# Nanobody variants against a DUF3085 domain-containing protein

The nanobody covers a surface made mostly of β-strands on its target, a DUF3085 domain-containing protein from Hyphomicrobiales. Aromatic, small polar and charged side chains share this face, and adjoining loops add acidic groups.

Target sequence: MTILQRNALEILIPGTTHVLERNGKEAYVYFGQDGTAHMLLDDGEARSGYWRLCDDGYVTDWDTGVTGDWILHHEENGIVYVGRQSGNRLRMIGVLFGNAKDLPRQAA

Starting nanobody: QLQLVESGGGLVQAGGSMRLSCAASGSSDDDGAGWHRQAPGKQRELVAAIFRTRTWYDDSVKGRFTISRDNTKNTVYLQMNSLKVEDTAVYYCARLGRGRDRRFYWGQGTQVTVSS

Predicted starting complex, target first:
């Protein structure tokens, strides 16, 4: 297990869409190169806000009032998001170039 | 739909101070705002953000810039002190739309030029 550091995160995160497994479903986060971010959760909840890199992870502030503070572990079976305070784990199952899911999505 | 007007930019000597303003018209129930800047030939970068009660600053401006909000005027400010030549850029205010919109709305930008 290796914790991804800033030099790896700078390749992996800006300008990409991360696909996360959550409750047997997919959730998406787009990280804008300008520091903006958009998320679509597995239950259809949408969020917009800001993100920035730390030395060993990233933080987010969402318009819902929710915050994120994530460390990325490179484990045997891939990359896992680990909440810095909570220890909660989300498996990353894909990284897509650009805003691949056209986020934010309009409410259905 | 949120419409934004930035003001307060201009020419200033290094070491000087300047205050940028971002007034919103229309519905203004947003919880997040940011100041971004774009120097010639570079990508737009987030400089400071205010989100509910939390503030964030890029390392290059921390201790020199202060973002604040006046809800009675629906205005977000960026106080810039101890300005450096490398702070020269077009500064953009960004604010989140409320409700189901969830899009960022951008002003047209205001030029800040810091001369040595």
């Amino acid at each position: 297990m290796t914790i991804l550091q800033r030099n790896a995160l700078e390749i992996l995160i800006p300008g990409t869409t991360h696909v996360l497994e959550r409750n047997g479903k997919e959730a998406y986060v787009y990280f804008g190169q300008d520091g903006t971010a958009h998320m679509l959760l597995d239950d259809g909840e949408a969020r917009s806000g800001y993100w920035r890199l730390c030395d060993d992870g990233y933080v987010t502030d969402w318009d819902t009032g929710v915050t994120g503070d994530w460390i990325l572990h490179h484990e045997e079976n891939g990359i896992v998001y680990v909440g810095r305070q909570s220890g909660n784990r989300l498996r990353m199952i894909g990284v897509l170039f650009g805003n691949a899911k056209d986020l934010p999505r309009q409410a259905a | 739909q949120l419409q934004l007007v930035e003001s307060g930019g201009g020419l200033v000597q290094a070491g000087g101070s300047m205050r940028l303003s971002c007034a919103a018209s229309g519905s203004s129930d947003d919880d997040g705002a940011g100041w971004h800047r774009q120097a010639p030939g570079k990508q737009r970068e987030l400089v400071a953000a205010i989100f509910r009660t939390r503030t964030w600053y890029d390392d290059s401006v921390k201790g020199r810039f202060t973002i604040s909000r006046d809800n009675t005027k629906n205005t977000v400010y960026l106080q810039m002190n101890s300005l450096k030549v490398e702070d020269t850029a077009v500064y953009y205010c960004a604010r989140l739309g409320r409700g189901r919109d969830r899009r960022f709305y951008w002003g047209q930008g205001t030029q800040v030029t810091v001369s040595s």

Numbering is sequential along each chain and follows no antibody scheme. At the start, CDR3 runs along target residues Ala46 to Tyr50, CDR2 reaches toward target Asp61 and Asp63, and CDR1 and the framework add further contacts. All structures and changes in binding described here are computed, not measured. Each mutant is compared with the parent sequence, meaning the best design so far, and every replacement is in the binder.

## 1. Arg102→Tyr

When Arg102→Tyr is introduced into CDR3, predicted binding is greatly weakened. Arginine forms a salt bridge with target Asp63 and a hydrogen bond to the target's Ala46 backbone. Tyrosine gives up both, and its new bond to target Gln106 apparently does not compensate.

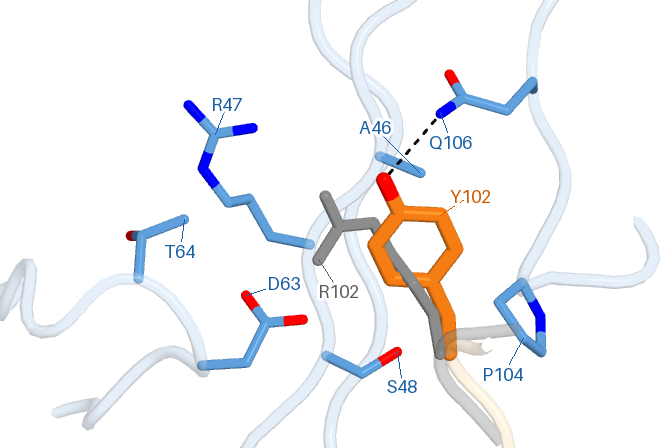
Arg102→Tyr, with the old side chain in gray, the new one in orange, and target residues including Ala46, Asp63 and Gln106 in blue. The close-ups each come from a single predicted structure, whose polar contacts are dashed; a bond that most other predictions lack is treated as absent in the text.

## 2. Gly34→Leu

Gly34→Leu in CDR1 is probably a neutral change, according to the model. Glycine's backbone hydrogen bond to target Tyr50 gives way to leucine contacts with target Gly35 and Tyr50. The pose shifts, and new backbone bonds from binder Gly32 and Leu96 to Tyr50 may offset the contacts lost.

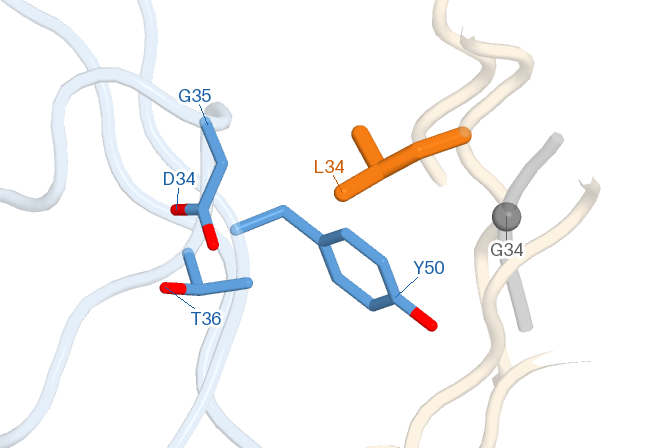
Gly34→Leu beside target Asp34, Gly35, Thr36 and Tyr50.

## 3. Phe51→Arg

Predicted binding by the Phe51→Arg mutant trails far behind that of the parent sequence. This CDR2 phenylalanine rests against target Trp62 and Asp63. The mutant cannot be placed reliably, so no new contacts explain the loss.

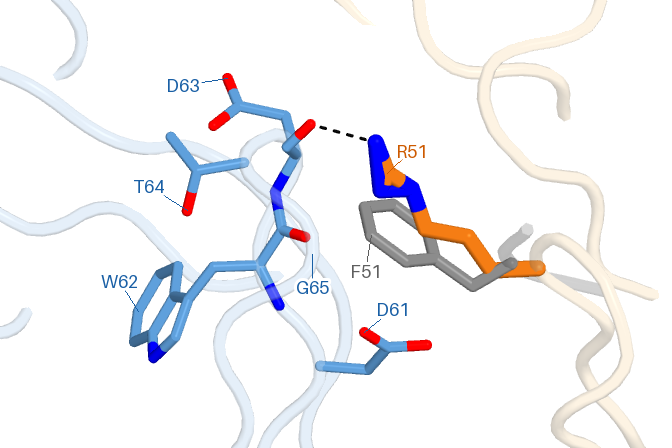
Phe51→Arg with target residues Asp61 to Gly65.

## 4. Ala49→Val

The model suggests that Ala49→Val in CDR2 leaves affinity about where it was. Either side chain touches target Tyr50, so there seems to be room for a little extra bulk, although binder Trp106 loses contact with target Thr36.

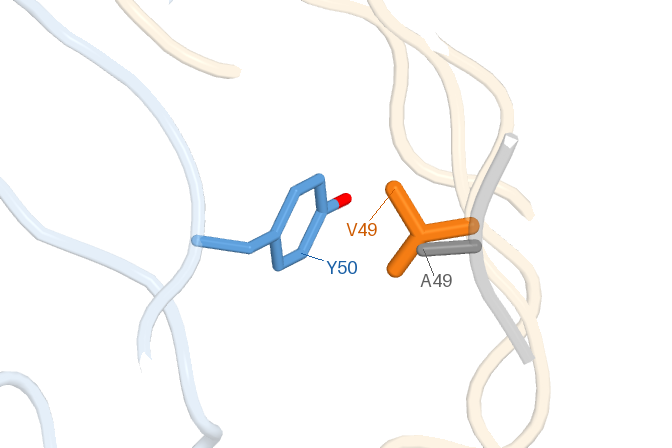
Ala49→Val next to target Tyr50.

## 5. Arg54→Asn

With Arg54→Asn in CDR2, modelled binding is weakened. Arginine makes a salt bridge with target Asp61, whereas the shorter, uncharged asparagine only grazes target Asp61 and Thr67. Losing that polar link with nothing in its place is the likely cost.

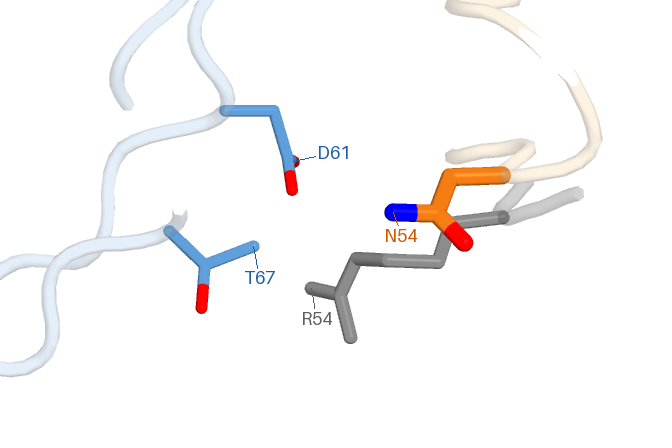
Arg54→Asn near target Asp61 and Thr67.

## 6. Arg102→His

Arg102→His is predicted to give a better binder and is carried forward. Histidine keeps the hydrogen bonds to target Ala46 and Ser48 and exchanges the Asp63 salt bridge for a hydrogen bond. Binder Phe51 also gains contact with target Tyr50 and leaves Asp63. The benefit may lie partly in this neighbouring adjustment.

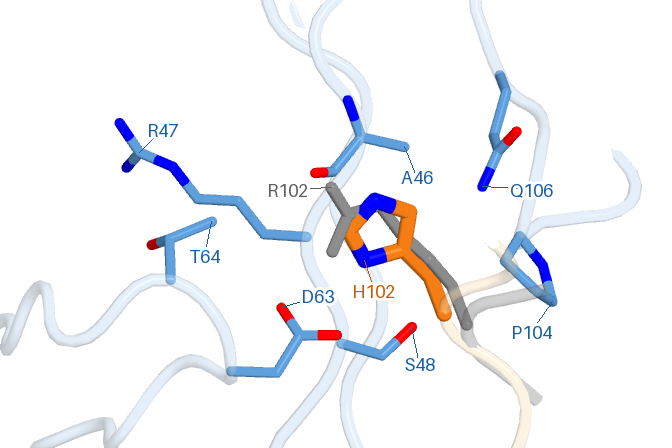
Arg102→His among target Ala46, Arg47, Ser48 and Asp63.

## 7. Phe51→His

Computed binding by the Phe51→His mutant resembles that of the new parent sequence. Phenylalanine now lies against target Gly49, Tyr50, Asp61 and Trp62. Histidine hydrogen-bonds to Asp61 and touches target Asp63, apparently an even trade of nonpolar contact for polar.

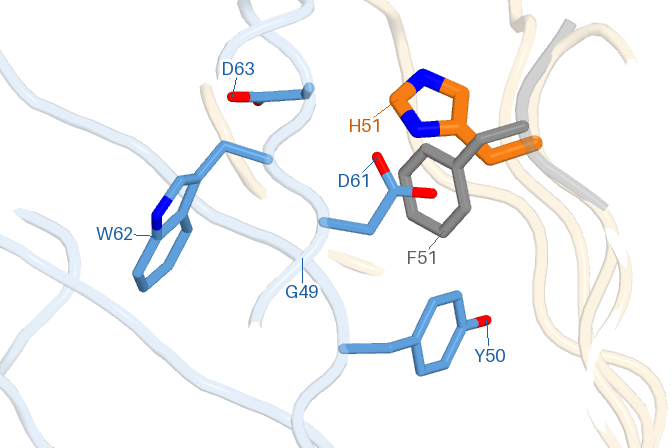
Phe51→His with target Gly49, Tyr50 and Asp61 to Asp63.

## 8. Trp56→Tyr

The model indicates that Trp56→Tyr in CDR2 makes little difference to affinity. Both rings lie against target Arg52, suggesting that the larger one offers nothing essential.

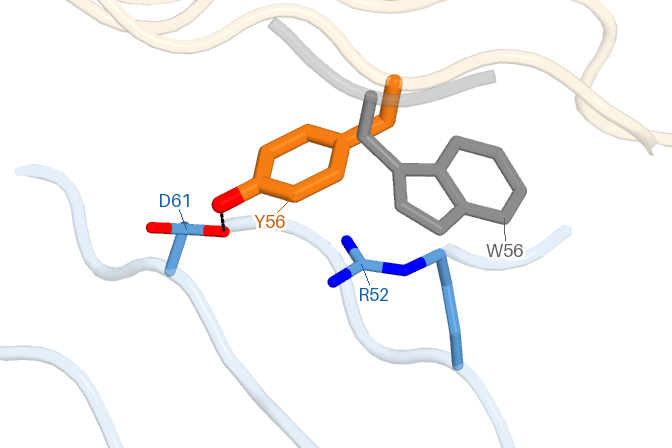
Trp56→Tyr beside target Arg52 and Asp61.

## 9. Phe51→Ile

When Phe51→Ile enters the parent sequence, predicted binding improves, and the replacement is kept. Isoleucine retains contact with target Gly49, Tyr50 and Asp61. Binder Arg52 gains a hydrogen bond to the target's Asp63 backbone and contact with Gly65, while binder Arg54 reaches target Thr67. The smaller, branched side chain may let CDR2 settle closer.

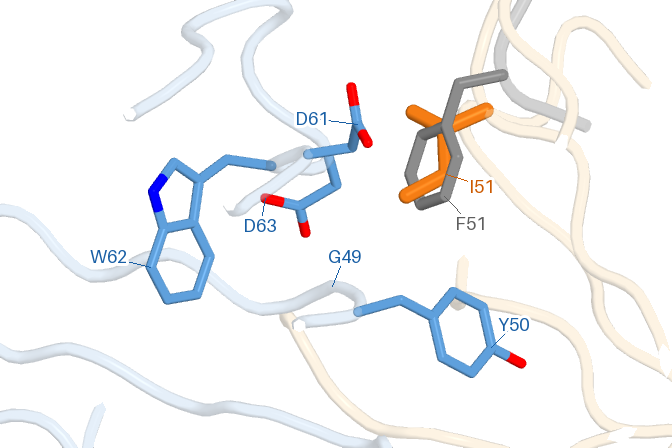
Phe51→Ile among target Gly49, Tyr50, Asp61 and Trp62.

## 10. His102→Phe

His102→Phe is expected to make a far worse binder. Histidine hydrogen-bonds to target Asp63, Gln106 and the Ala46 backbone, while the mutant yields no dependable bound structure. Phenylalanine's lack of polar side-chain atoms is a plausible cause.

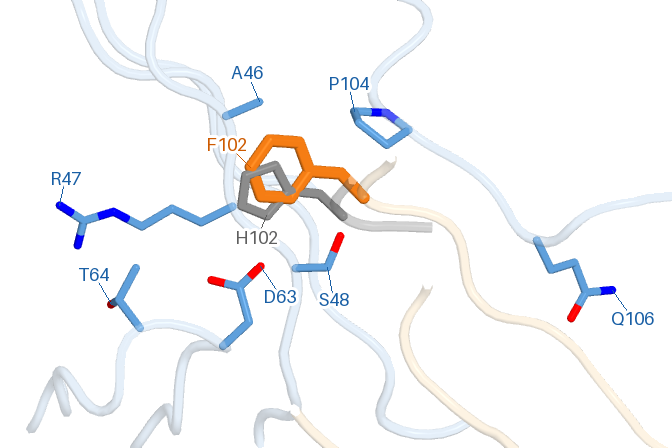
His102→Phe with target Ala46, Ser48, Asp63 and Gln106.

## 11. Leu96→Pro

Modelled binding by the Leu96→Pro mutant falls far short of the parent sequence's. This CDR3 leucine sits against target Ser48, but proline scarcely reaches Ser48 or Asp63. Its constrained backbone may also distort the loop, outweighing a new backbone bond from binder Ala94 to target Tyr50.

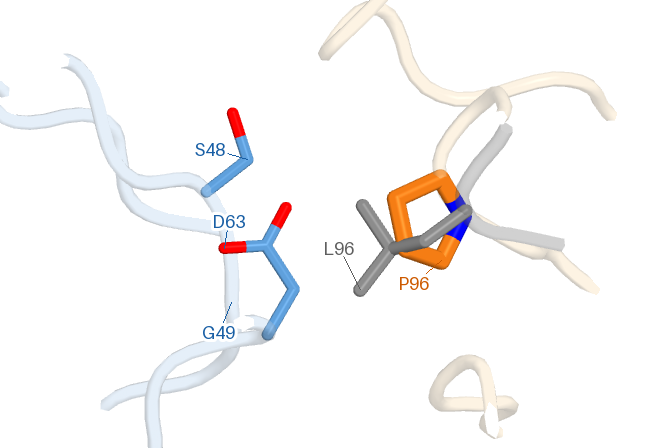
Leu96→Pro near target Ser48, Gly49 and Asp63.

## 12. His102→Arg

The model suggests that the reversion His102→Arg leaves affinity essentially level. Arginine restores the salt bridge to target Asp63 and keeps the bonds to Ala46 and Ser48. Histidine stays, but its earlier advantage seems to depend on context, since it is not evident with binder Ile51 present.

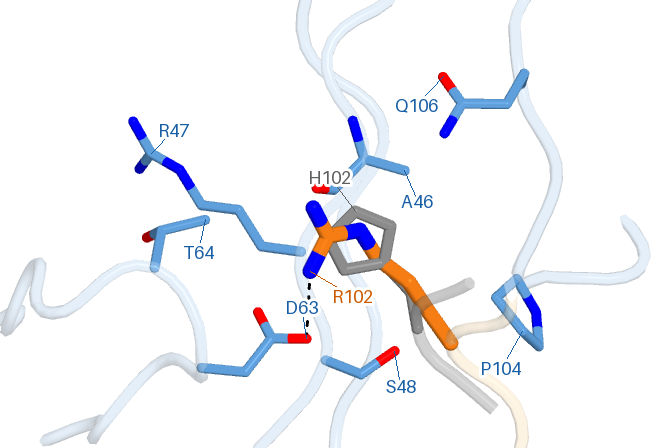
His102→Arg among target Ala46, Arg47, Ser48, Asp63 and Pro104.

## 13. Phe104→Met

Introducing Phe104→Met into CDR3 weakens predicted binding. The ring spans target Thr36, His38, Gly49 and Tyr50, while methionine reaches only Thr36 and Tyr50. A broad, flat side chain probably covers this patch better, and a new salt bridge from binder Arg44 to target Asp34 does not make up the difference.

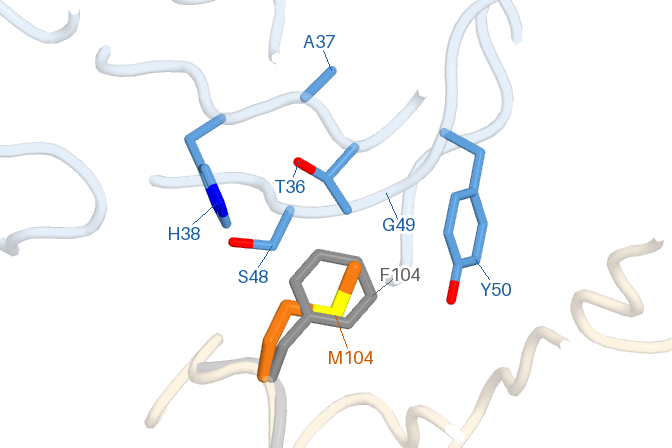
Phe104→Met with target Thr36, His38, Gly49 and Tyr50.

## 14. Asp31→Asn

Asp31→Asn in CDR1 gives a better predicted binder and joins the parent sequence. Both residues touch target Asp63, so the contacts alone do not explain the gain. A reasonable inference is that the neutral amide relieves repulsion between carboxylates while preserving shape.

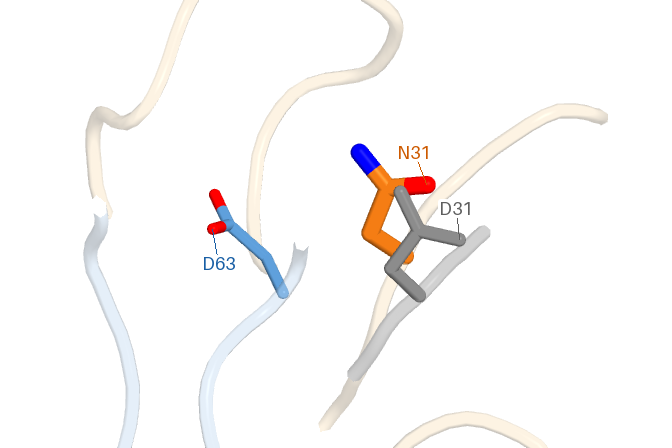
Asp31→Asn next to target Asp63.

## 15. Arg54→Asn

Computed binding by the Arg54→Asn mutant is close to that of the current parent sequence. The salt bridge to target Asp61 and the contact with Thr67 disappear, but this time asparagine hydrogen-bonds to Asp61. That link may explain why the replacement is tolerated here, unlike in mutant 5.

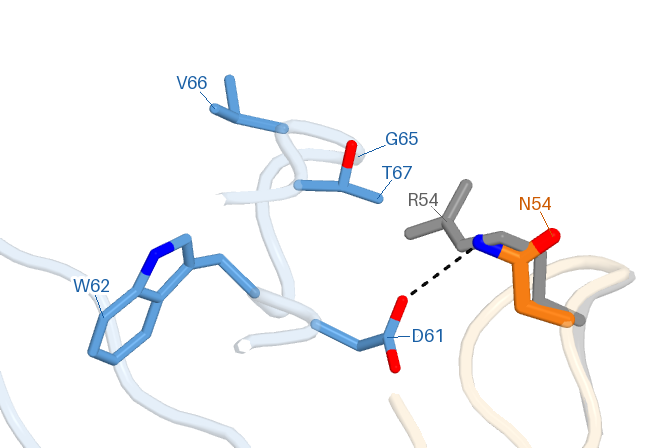
Arg54→Asn near target Asp61, Gly65 and Thr67.

## 16. Trp56→Tyr

Applied to the updated parent sequence, Trp56→Tyr again leaves modelled affinity about where it was. Tyrosine preserves the contact with target Arg52, and added contact between binder Arg54 and target Asp61 brings no clear benefit.

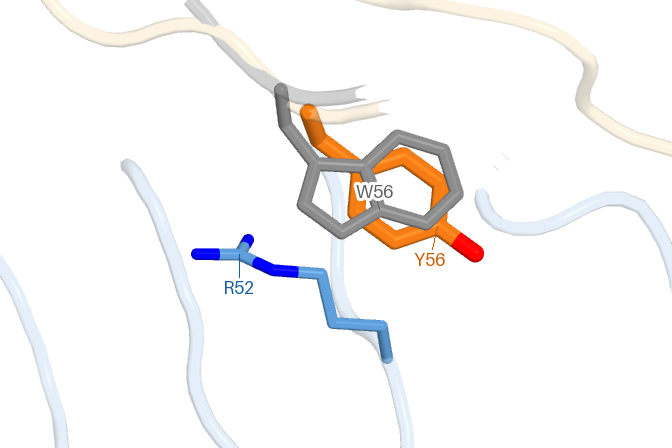
Trp56→Tyr alongside target Arg52.

## 17. Gly34→Trp

When Gly34→Trp is introduced, predicted binding drops sharply. Glycine's backbone hydrogen-bonds to target Tyr50, and the mutant has no trustworthy placement. Leucine is accommodated here with a shift in pose, but the larger, rigid indole probably exceeds the available room.

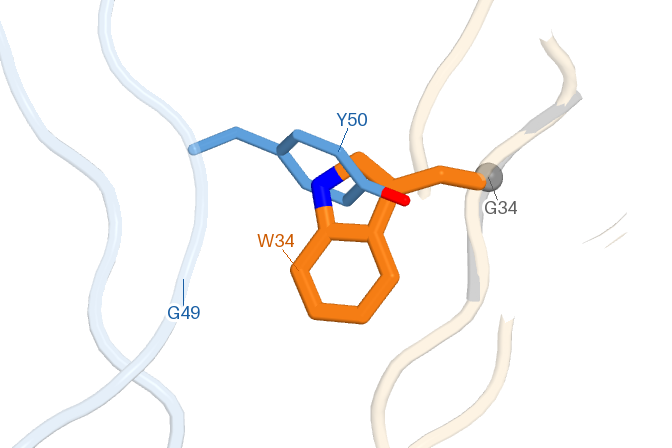
Gly34→Trp laid onto the parent sequence's pose, with target Gly49 and Tyr50.

## 18. Trp56→Ile

Trp56→Ile is predicted to be roughly neutral. Isoleucine keeps the contact with target Arg52 and also touches Tyr50 and Asp61. Binder Gly34 and His36 lose their hydrogen bonds to Tyr50, so gains and losses may cancel.

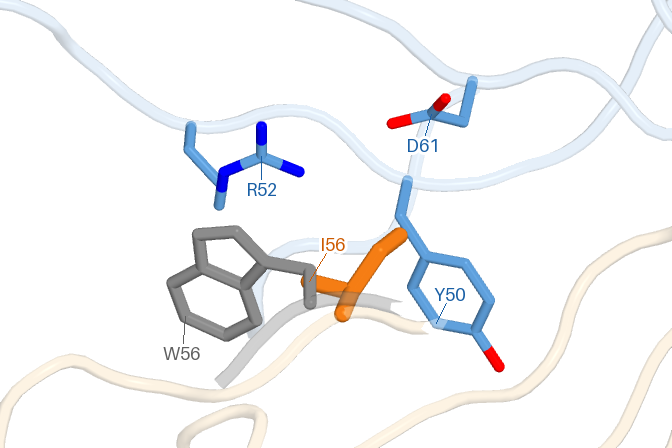
Trp56→Ile among target Tyr50, Arg52 and Asp61.

## 19. Trp56→Asp

Expected binding by the Trp56→Asp mutant resembles that of the parent sequence. A salt bridge replaces the ring's contact with target Arg52, while binder His36 loses its hydrogen bond to target Tyr50. The charge pair apparently only balances what is lost, and tryptophan stays.

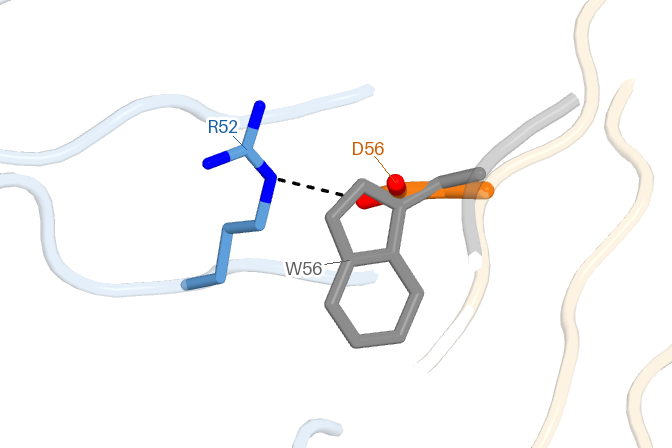
Trp56→Asp beside target Arg52.

## The final design and what the target favors

The best design in the series carries Asp31→Asn, Phe51→Ile and Arg102→His. It is predicted to bind far better than the starting nanobody, and its interface is modelled with confidence.

Final sequence: QLQLVESGGGLVQAGGSMRLSCAASGSSDDNGAGWHRQAPGKQRELVAAIIRTRTWYDDSVKGRFTISRDNTKNTVYLQMNSLKVEDTAVYYCARLGRGRDHRFYWGQGTQVTVSS

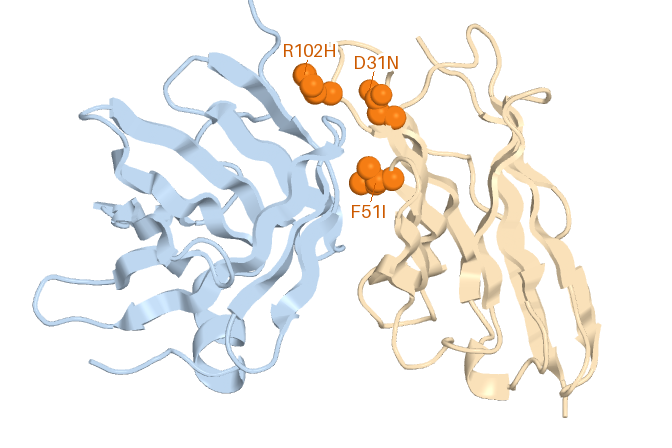
The whole final complex, with the target in pale blue, the binder in pale orange and the side chains that differ from the start as orange spheres.

The predictions favor a binder that surrounds target Tyr50 with well-fitted nonpolar side chains. Binder position 104 does better with phenylalanine than methionine, and position 51 better with isoleucine than phenylalanine. Nearby, binder Leu96 against target Ser48 is worth keeping, though only proline is compared with it. Framework residues His36, Leu46 and Trp106 also contact the target but remain untested.

Around the target's acidic residues, the predictions favor hydrogen-bond donors. Binder position 102 suits histidine or arginine, which link the target's Ala46 backbone and Asp63. Position 31 prefers neutral asparagine to aspartate. At position 54, arginine is the safer partner for target Asp61, since asparagine matches it only in the later background.

Binder position 56 is permissive, accepting tyrosine, isoleucine or aspartate, while position 49 accepts valine and position 34 leucine. The replacements to avoid most, given their large predicted losses, are tyrosine or phenylalanine at 102, arginine at 51, proline at 96 and tryptophan at 34.